# An antibody Fv against a bacterial sigma-24 subunit

The starting design was an antibody Fv set against the sigma-24 subunit (ECF subfamily) of bacterial RNA polymerase, possibly just one domain of it. Structures and outcomes were all computed rather than measured, with each effect judged by comparing scores of predicted interfaces.

Target: MCDGPEAGLAHIEAALEQGELANYYLAHSARADMCRRLGRTAEARASYEKALALTQQEPERKFLQERIRQLK

Starting Fv, numbered sequentially along each chain: VH: QVQLVESGPGLVQPSQSLSITCTVSGFSHRIEIIHWVRQSPGKGLEWLGVIIAGNITFYNAAFISRLSITKDNSKSQVFFKMNSLQPNDTAVYYCDRVNLGILAMDYWGQGTLVTVSA VL: DVLMTQSPLSLPVSLGDQASISCRSSQTVLDGNGNNYLEWYLQKPGQSPKLLIYKGSNRFYGVPDRFSGSGSGTDFTLKISRVEAEDLGVYYCFQSLGHQQTFGGGTKLEIK

Predicted complex (target, then binder):
């Protein structure tokens, strides 16, 4: 059951602080999405850019670049 | 020791929904990453989706319109729901734990066979 | 959508032979830190799949050293230096980099 963006963000950030997910692409993509939904634009951009650095797959890069472009 | 057990209905009629519960035991880590995978007769393994920290999900694009994965951390359970089943959805369904140190599926459930009647 | 292509589809061997299984990805599975998100699984008859190799070349705990993974980016190989009866079954590669994750079609290792 989804707990909403704020609770989701706290869980992901705890995992990132422990280092277990530091290089896990989906963790950074998920953090970015939670921050975006909360209106925390600078944090969302930073997390999308981290995810972008972790993938060279063209479809994934296009997805992330579009998400970054849409942040305001 | 980590153990995953899938519990599902066995037989499903066409157009009905499938619900499977994955019960995870021996895993005390606060963060769980659980994949769902199926294996149909005559076909190989097919990735369906993943639920990660924060109850965030990613789905195989072919299934996204009819698939929902949720979890209840208090019960150590992950729930898989797929709507509008057809006979070609007949398969063994697995839930799988990701080892956070290596980011790979190191524990698989035994699988539950779901048959969609023709 | 990342396509994973395995070859051969069936690999008949005699016990003691070397076996080699190929997996090719339509997109790179190499991440920005130099890790290949490519795994190998073995499914023996009547069993769930079991992890053999993670990140392209690392043997999982308890996997015999006769198994080795190699390759990077888009081309990967699993080798078994001396096939034993317990090695028979279907081998799957899996890519786990990104929002869409994909199994290869499988390679059945069987006795001639």
């Amino acid at each position: 059951m989804c707990d909403g963006p704020e609770a989701g963000l706290a869980h992901i950030e705890a995992a990132l602080e422990q280092g277990e997910l530091a290089n896990y692409y989906l963790a950074h993509s998920a953090r970015a999405d939670m921050c975006r939904r909360l209106g925390r634009t600078a944090e969302a951009r930073a997390s999308y850019e981290k995810a972008l650095a972790l993938t060279q797959q063209e479809p994934e890069r296009k997805f992330l670049q579009e998400r970054i472009r849409q942040l305001k | 020791q980590v153990q995953l057990v899938e519990s599902g209905p066995g037989l499903v009629q066409p157009s009905q929904s499938l619900s499977i519960t994955c019960t995870v035991s021996g895993f005390s880590h606060r963060i769980e990453i659980i994949h769902w995978v199926r294996q149909s007769p005559g076909k190989g393994l097919e990735w369906l989706g993943v639920i990660i920290a924060g109850n965030i999900t990613f789905y195989n694009a072919a299934f996204i319109s009819r698939l929902s994965i949720t979890k209840d951390n208090s019960k150590s359970q992950v729930f898989f729901k797929m709507n509008s089943l057809q006979p070609n959805d007949t398969a063994v369904y697995y839930c799988d734990r990701v080892n956070l140190g290596i980011l790979a599926m190191d524990y698989w459930g035994q699988g539950t066979l779901v048959t969609v009647s023709a | 959508d990342v396509l994973m292509t395995q070859s051969p589809l069936s690999l008949p061997v005699s016990l003691g032979d070397q076996a080699s299984i190929s997996c090719r990805s339509s997109q790179t599975v190499l991440d920005g830190n130099g890790n290949n998100y490519l795994e190998w699984y073995l499914q023996k008859p009547g069993q769930s799949p079991k992890l053999l190799i993670y990140k392209g070349s690392n043997r999982f705990y308890g996997v015999p050293d006769r198994f080795s993974g190699s390759g990077s980016g888009t081309d990967f190989t699993l080798k078994i230096s001396r096939v034993e009866a317990e090695d028979l079954g279907v081998y799957y590669c899996f890519q786990s980099l990104g929002h869409q994750q994909t199994f290869g079609g499988g390679t059945k290792l069987e006795i001639k």

The heavy chain laid mostly hydrophobic side chains against target Ile12, Ala15, Tyr24, Leu26 and Ala30. The light chain made hydrogen bonds along the target's Leu54–Glu60 stretch and placed its His99 among target Tyr25, Leu26, Ser29, Glu60 and Phe63.

## Light-chain L97N

Leu97, in CDR-L3, lay against target Gln57 and hydrogen-bonded to it through the backbone. With asparagine there, the modelled interface improved, and the mutant became the baseline. The backbone bond survived, while light-chain Asp31 gained contact with target Leu54. A small amide probably suited this polar loop better than leucine.

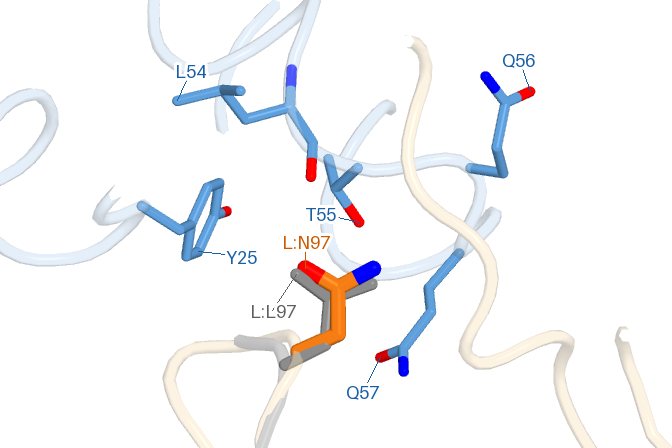
Light-chain L97N near target Thr55 and Gln57, with the old side chain gray, the new one orange and target residues blue. In every panel, a dashed line is a polar contact in that particular model; some don't hold up in repeat predictions, and the text doesn't count them.

## Heavy-chain A53S and light-chain N97W

Heavy-chain Ala53 grazed target His11, Ile12 and Ala15, and light-chain Asn97 held the backbone bond to Gln57. The double mutant was inferior by the score. Ser53 met Ile12, and Trp97 spread from target Tyr25 to Gln57, bonding to Thr55 but giving up the backbone bond. The indole may have displaced its neighbours, though serine could share the blame.

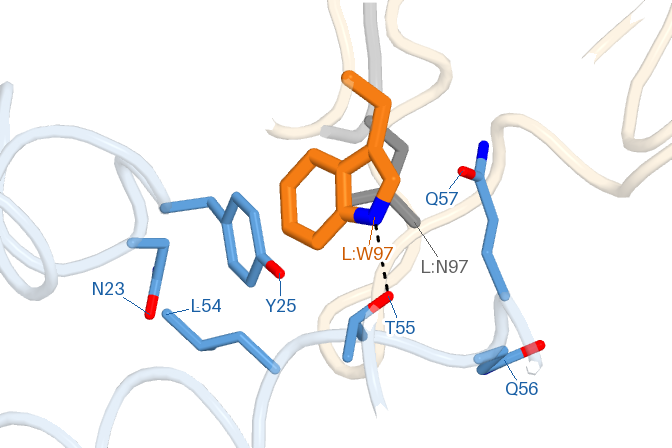
Light-chain N97W beside target Tyr25, Leu54, Thr55 and Gln57.

## Heavy-chain A53V

The same lightly engaged alanine in CDR-H2 was next changed to valine alone. This substitution was expected to help and was kept. Val53 rested on target Ile12 and Ala15, its extra methyl groups apparently filling space against a nonpolar helix face.

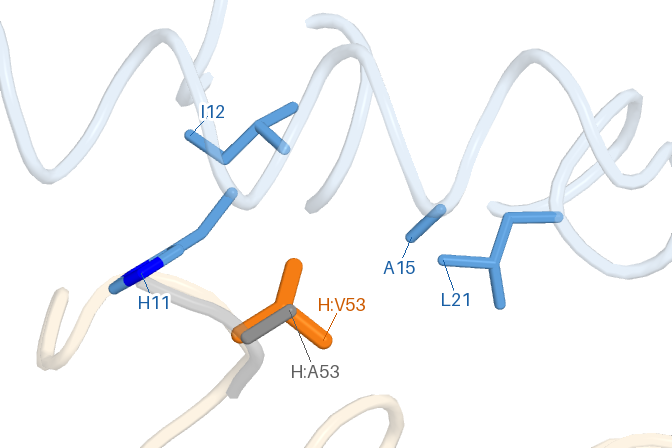
Heavy-chain A53V near target His11, Ile12 and Ala15.

## Heavy-chain I52F and light-chain N33H

Heavy-chain Ile52 touched target Tyr24 and Leu26, and light-chain Asn33 hydrogen-bonded to target Asn23. The modelled interface deteriorated. His33 retained that bond, but Phe52 traded Tyr24 for Ala27 and Ala30, and heavy-chain Ile33, Ile56 and Leu100 each lost a contact. The ring perhaps disturbed the surrounding packing, although neither substitution was tested alone.

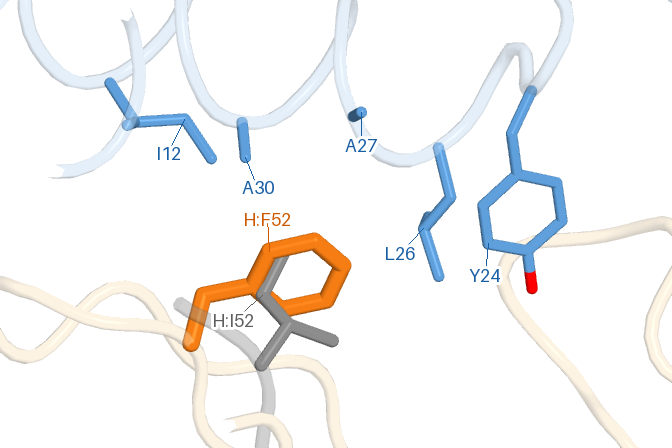
Heavy-chain I52F near target Tyr24, Leu26, Ala27 and Ala30.

## Heavy-chain G54K and light-chain G32H

Heavy-chain Gly54 brushed target Gly8 and His11, while light-chain Gly32 shared a backbone hydrogen bond with target Ala53. The mutant was superior by the score, and both substitutions entered the baseline.

Lys54 leaned on His11. His32 preserved the backbone bond and added packing on Ala53 and Gln56, and the backbones of light-chain Leu30 and Asp31 bonded to Gln56. Supplying side chains where there had been none plausibly outweighed the loss of hydrogen bonds to target Asn23 and Tyr25.

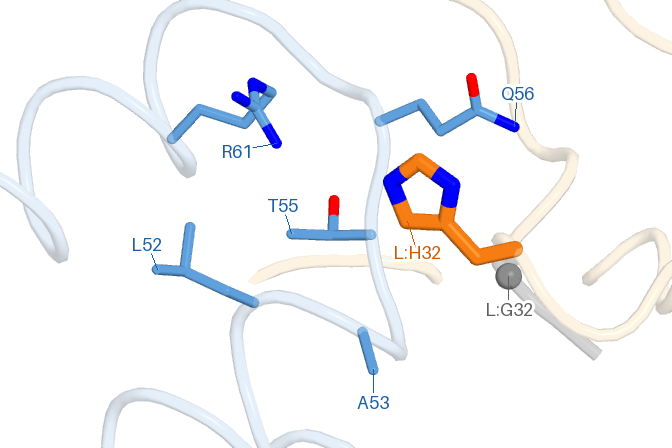
Light-chain G32H beside target Ala53 and Gln56.

## Light-chain H99L

His99, in CDR-L3, nestled against target Tyr25, Leu26, Glu60 and Phe63 and hydrogen-bonded to Ser29 and Glu60. Leucine was expected to hurt badly, and the complex could no longer be modelled with confidence. The site probably needed the imidazole's combination of a compact ring and polar nitrogens.

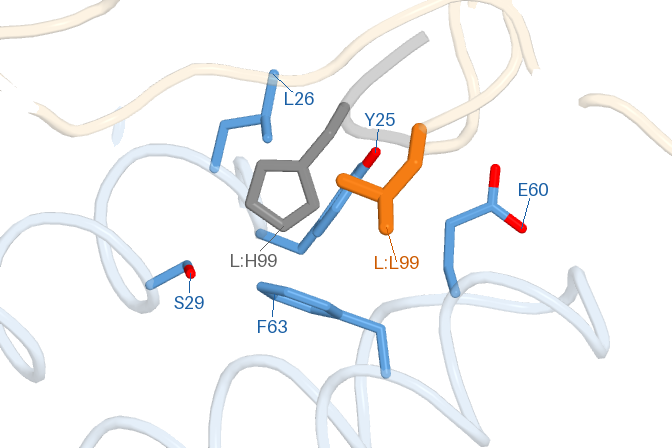
Light-chain H99L with target Tyr25, Leu26, Ser29, Glu60 and Phe63.

## Heavy-chain R30K and L103V

Arg30 only skimmed target Gln18, and Leu103 sat on target Tyr24. Together, the substitutions made the modelled interface deteriorate sharply. Val103 still reached Tyr24 and Lys30 grazed target His11, but contacts with Gln18, His11 and Ile12 disappeared elsewhere in the heavy chain. The shorter side chains may have loosened its seating, with their separate effects unknown.

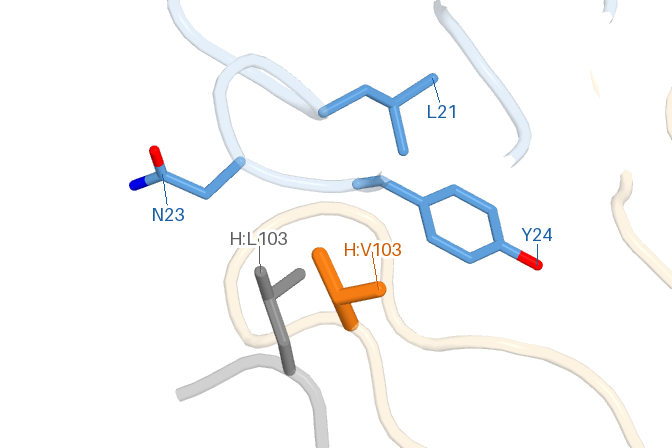
Heavy-chain L103V near target Leu21, Asn23 and Tyr24.

## Heavy-chain I31V and light-chain Y37W

Heavy-chain Ile31 contacted target Ala15 and Gln18, and light-chain Tyr37 hydrogen-bonded to the backbone of target Asn23. The modelled interface improved, so both substitutions were carried forward.

Val31 kept only Ala15, and Trp37 lay against Asn23. Heavy-chain Arg30 now packed on Gln18 and bonded to the backbone of target Ala14 and Ala15. Trimming its neighbour may have let the arginine in, but the tryptophan could also have contributed.

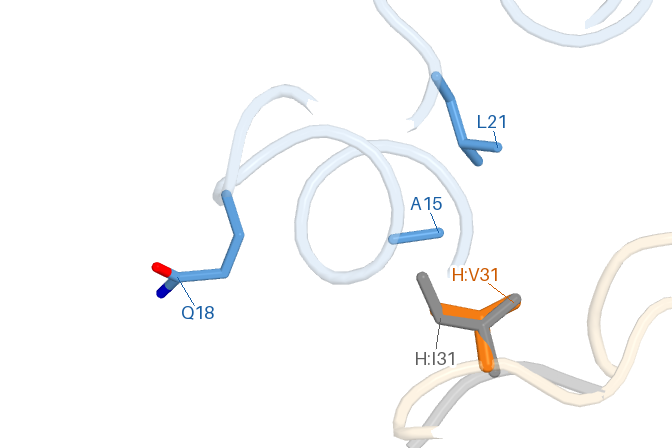
Heavy-chain I31V beside target Ala15, Gln18 and Leu21.

## Light-chain H32N

His32, in CDR-L1, covered target Ala53 and Gln56 and bonded to the Ala53 backbone. The asparagine mutant was far inferior by the score. It added hydrogen bonds to Gln56 and the target Leu52 backbone, yet stopped packing on Gln56, and light-chain Leu30 lost its bond there. The ring's surface seemed to matter more than extra polar contacts.

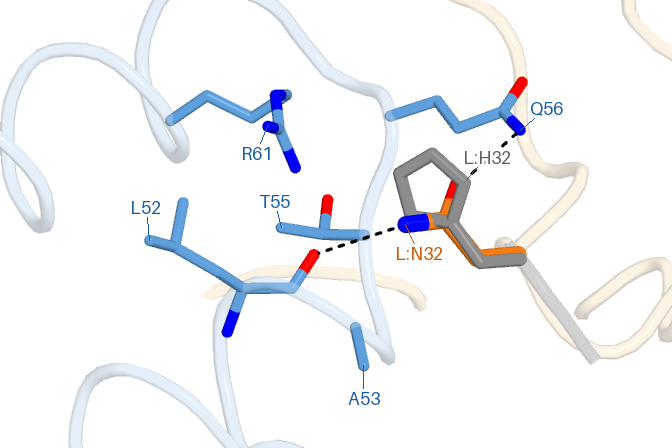
Light-chain H32N near target Leu52, Ala53 and Gln56.

## Light-chain T28S

Thr28 lay on target Gln56 and bonded through its backbone to Gln57. Serine left the score essentially unchanged and was not adopted. It made only glancing contact with both glutamines, and light-chain Leu30 lost its bond to Gln56, so these interactions appeared dispensable here.

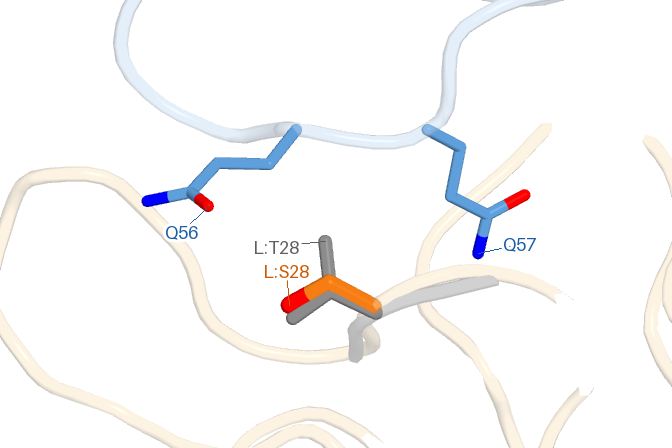
Light-chain T28S beside target Gln56 and Gln57.

## Light-chain H32F

The histidine on target Ala53 and Gln56 was then exchanged for phenylalanine. The modelled interface was about as good, and the baseline stood. Phe32 lacked the backbone bond but extended its packing to target Thr55 and Arg61. Set beside the asparagine result, this suggested that a flat ring mattered more than polarity.

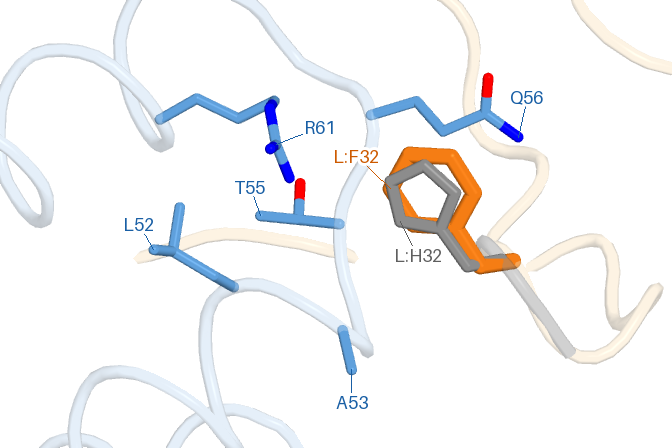
Light-chain H32F near target Ala53, Thr55, Gln56 and Arg61.

## Light-chain N97L

By now Asn97 hydrogen-bonded to target Thr55 and the Leu54 backbone, besides Gln57. Restoring leucine was expected to hurt severely. Leu97 kept the backbone bond to Gln57 and touched target Tyr25, but could not replace the amide's bonds, a likely cause of the decline. Heavy-chain Arg30 also lost its bonds to the target backbone.

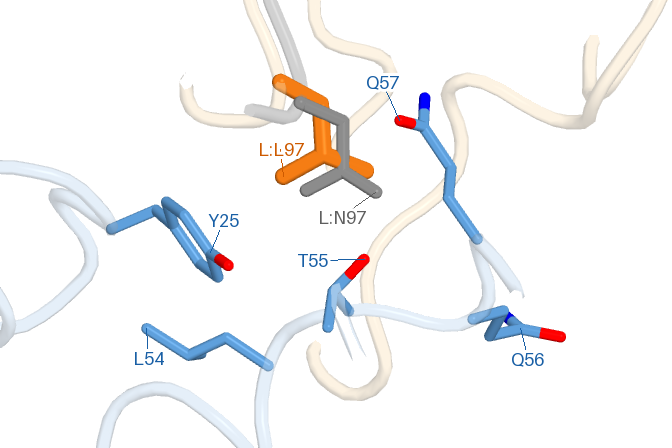
Light-chain N97L beside target Tyr25, Leu54, Thr55 and Gln57.

## Light-chain L30T and H99W

Leu30 bonded through its backbone to target Gln56, while His99 occupied its site by target Ser29 and Glu60. This mutant was greatly inferior by the score and yielded no reliable binding arrangement. Tryptophan was perhaps too bulky to reproduce histidine's hydrogen bonds, though an effect of Thr30 could not be excluded.

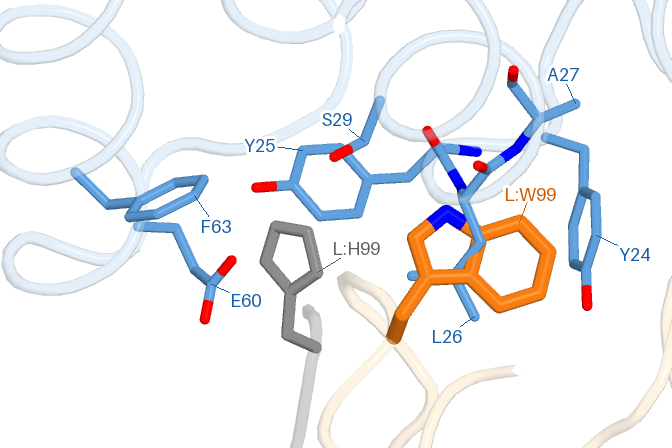
Light-chain H99W, laid onto the earlier design's pose, near target Tyr25, Ser29, Glu60 and Phe63.

## Heavy-chain L100F and light-chain Q27R

Heavy-chain Leu100 touched target Glu20. Light-chain Gln27 lay along target Gln57 and Pro59 and bonded to the Glu58 backbone. The modelled interface deteriorated markedly. Phe100 additionally reached target Ala15 and Leu21, but heavy-chain Arg30 lost its hold on Ala14, Ala15 and Gln18, and Arg27 made no bond to Glu58. Either loss could have been responsible.

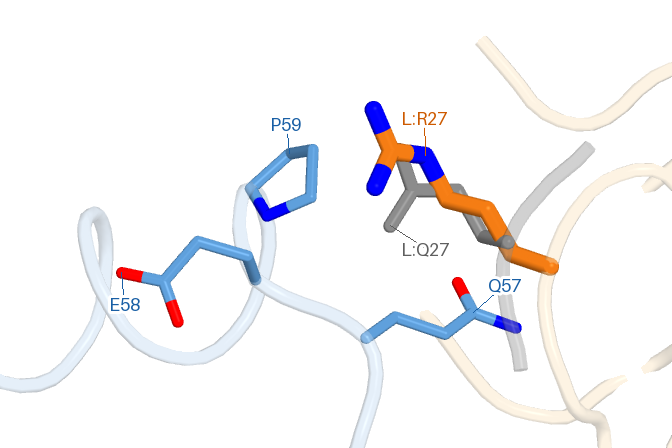
Light-chain Q27R beside target Gln57, Glu58 and Pro59.

## Heavy-chain R30H and V31F

Arg30 bonded to the backbone of target Ala14 and Ala15 and formed a salt bridge with Glu20, while Val31 rested on Ala15. The pair was expected to hurt substantially. His30 made no lasting contact, and Phe31 reached target Leu21 as heavy-chain Ile33 lost it. Histidine presumably lacked arginine's reach and charge, and the phenyl ring may have added crowding.

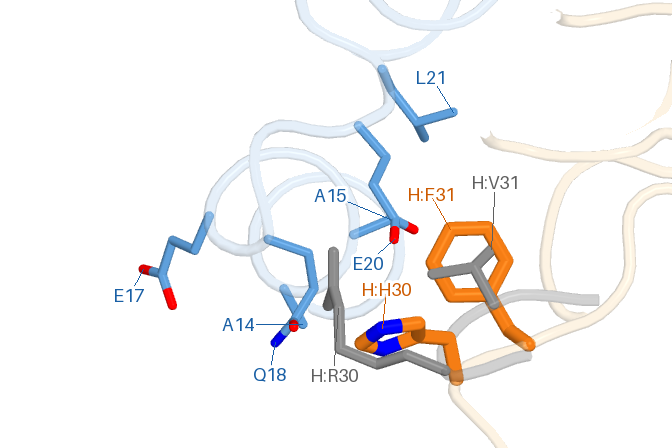
Heavy-chain R30H and V31F near target Ala14, Ala15, Glu20 and Leu21.

## Heavy-chain I33T and light-chain N35D

Heavy-chain Ile33 packed against target Leu21 and Tyr24, whereas light-chain Asn35 had no consistent partner. The mutant was far inferior by the score, and its placement on the target became uncertain. Threonine may have weakened a hydrophobic contact, or the new charge may have been unfavorable; no contacts were available to decide.

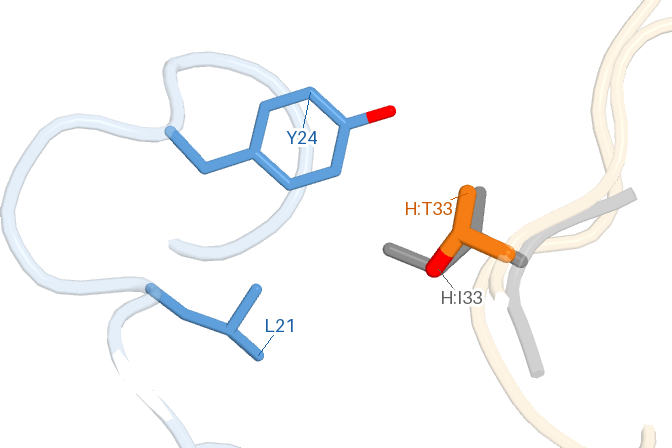
Heavy-chain I33T beside target Leu21 and Tyr24.

## What the target wants from a binder

The best design carried heavy-chain I31V, A53V and G54K with light-chain G32H, Y37W and L97N. Its interface was confidently predicted and far superior by the score to the starting one.

Final Fv: VH: QVQLVESGPGLVQPSQSLSITCTVSGFSHRVEIIHWVRQSPGKGLEWLGVIIVKNITFYNAAFISRLSITKDNSKSQVFFKMNSLQPNDTAVYYCDRVNLGILAMDYWGQGTLVTVSA VL: DVLMTQSPLSLPVSLGDQASISCRSSQTVLDHNGNNWLEWYLQKPGQSPKLLIYKGSNRFYGVPDRFSGSGSGTDFTLKISRVEAEDLGVYYCFQSNGHQQTFGGGTKLEIK

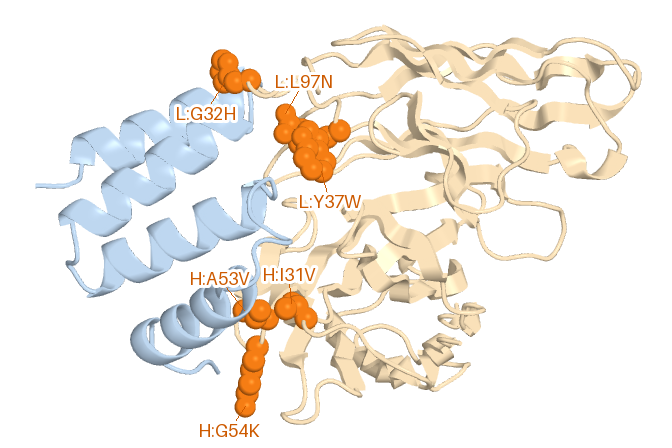
The final complex, with the target pale blue, the binder pale orange and side chains that differ from the start as orange spheres.

In the light chain, the predictions favored histidine at 99 for target Ser29 and Glu60, asparagine at 97 for the Leu54–Gln57 loop, and a histidine or phenylalanine ring at 32 over Ala53 and Gln56. Position 28 tolerated serine.

In the heavy chain, they favored valine at 53 against the target's Ile12 helix. On the less certain evidence of paired substitutions, they also favored arginine at 30 for target Ala14, Ala15 and Glu20, and aliphatic side chains at 31, 33, 52, 100 and 103 along the surface from Ala15 to Leu26.

The predictions argued against leucine at light-chain 97 or 99 and asparagine at light-chain 32. Mutants placing large aromatics at heavy-chain 31, 52 or 100, or light-chain 97 or 99, also fared worse, though each carried a second substitution. Added contacts were no guarantee of a better modelled interface when established ones were lost.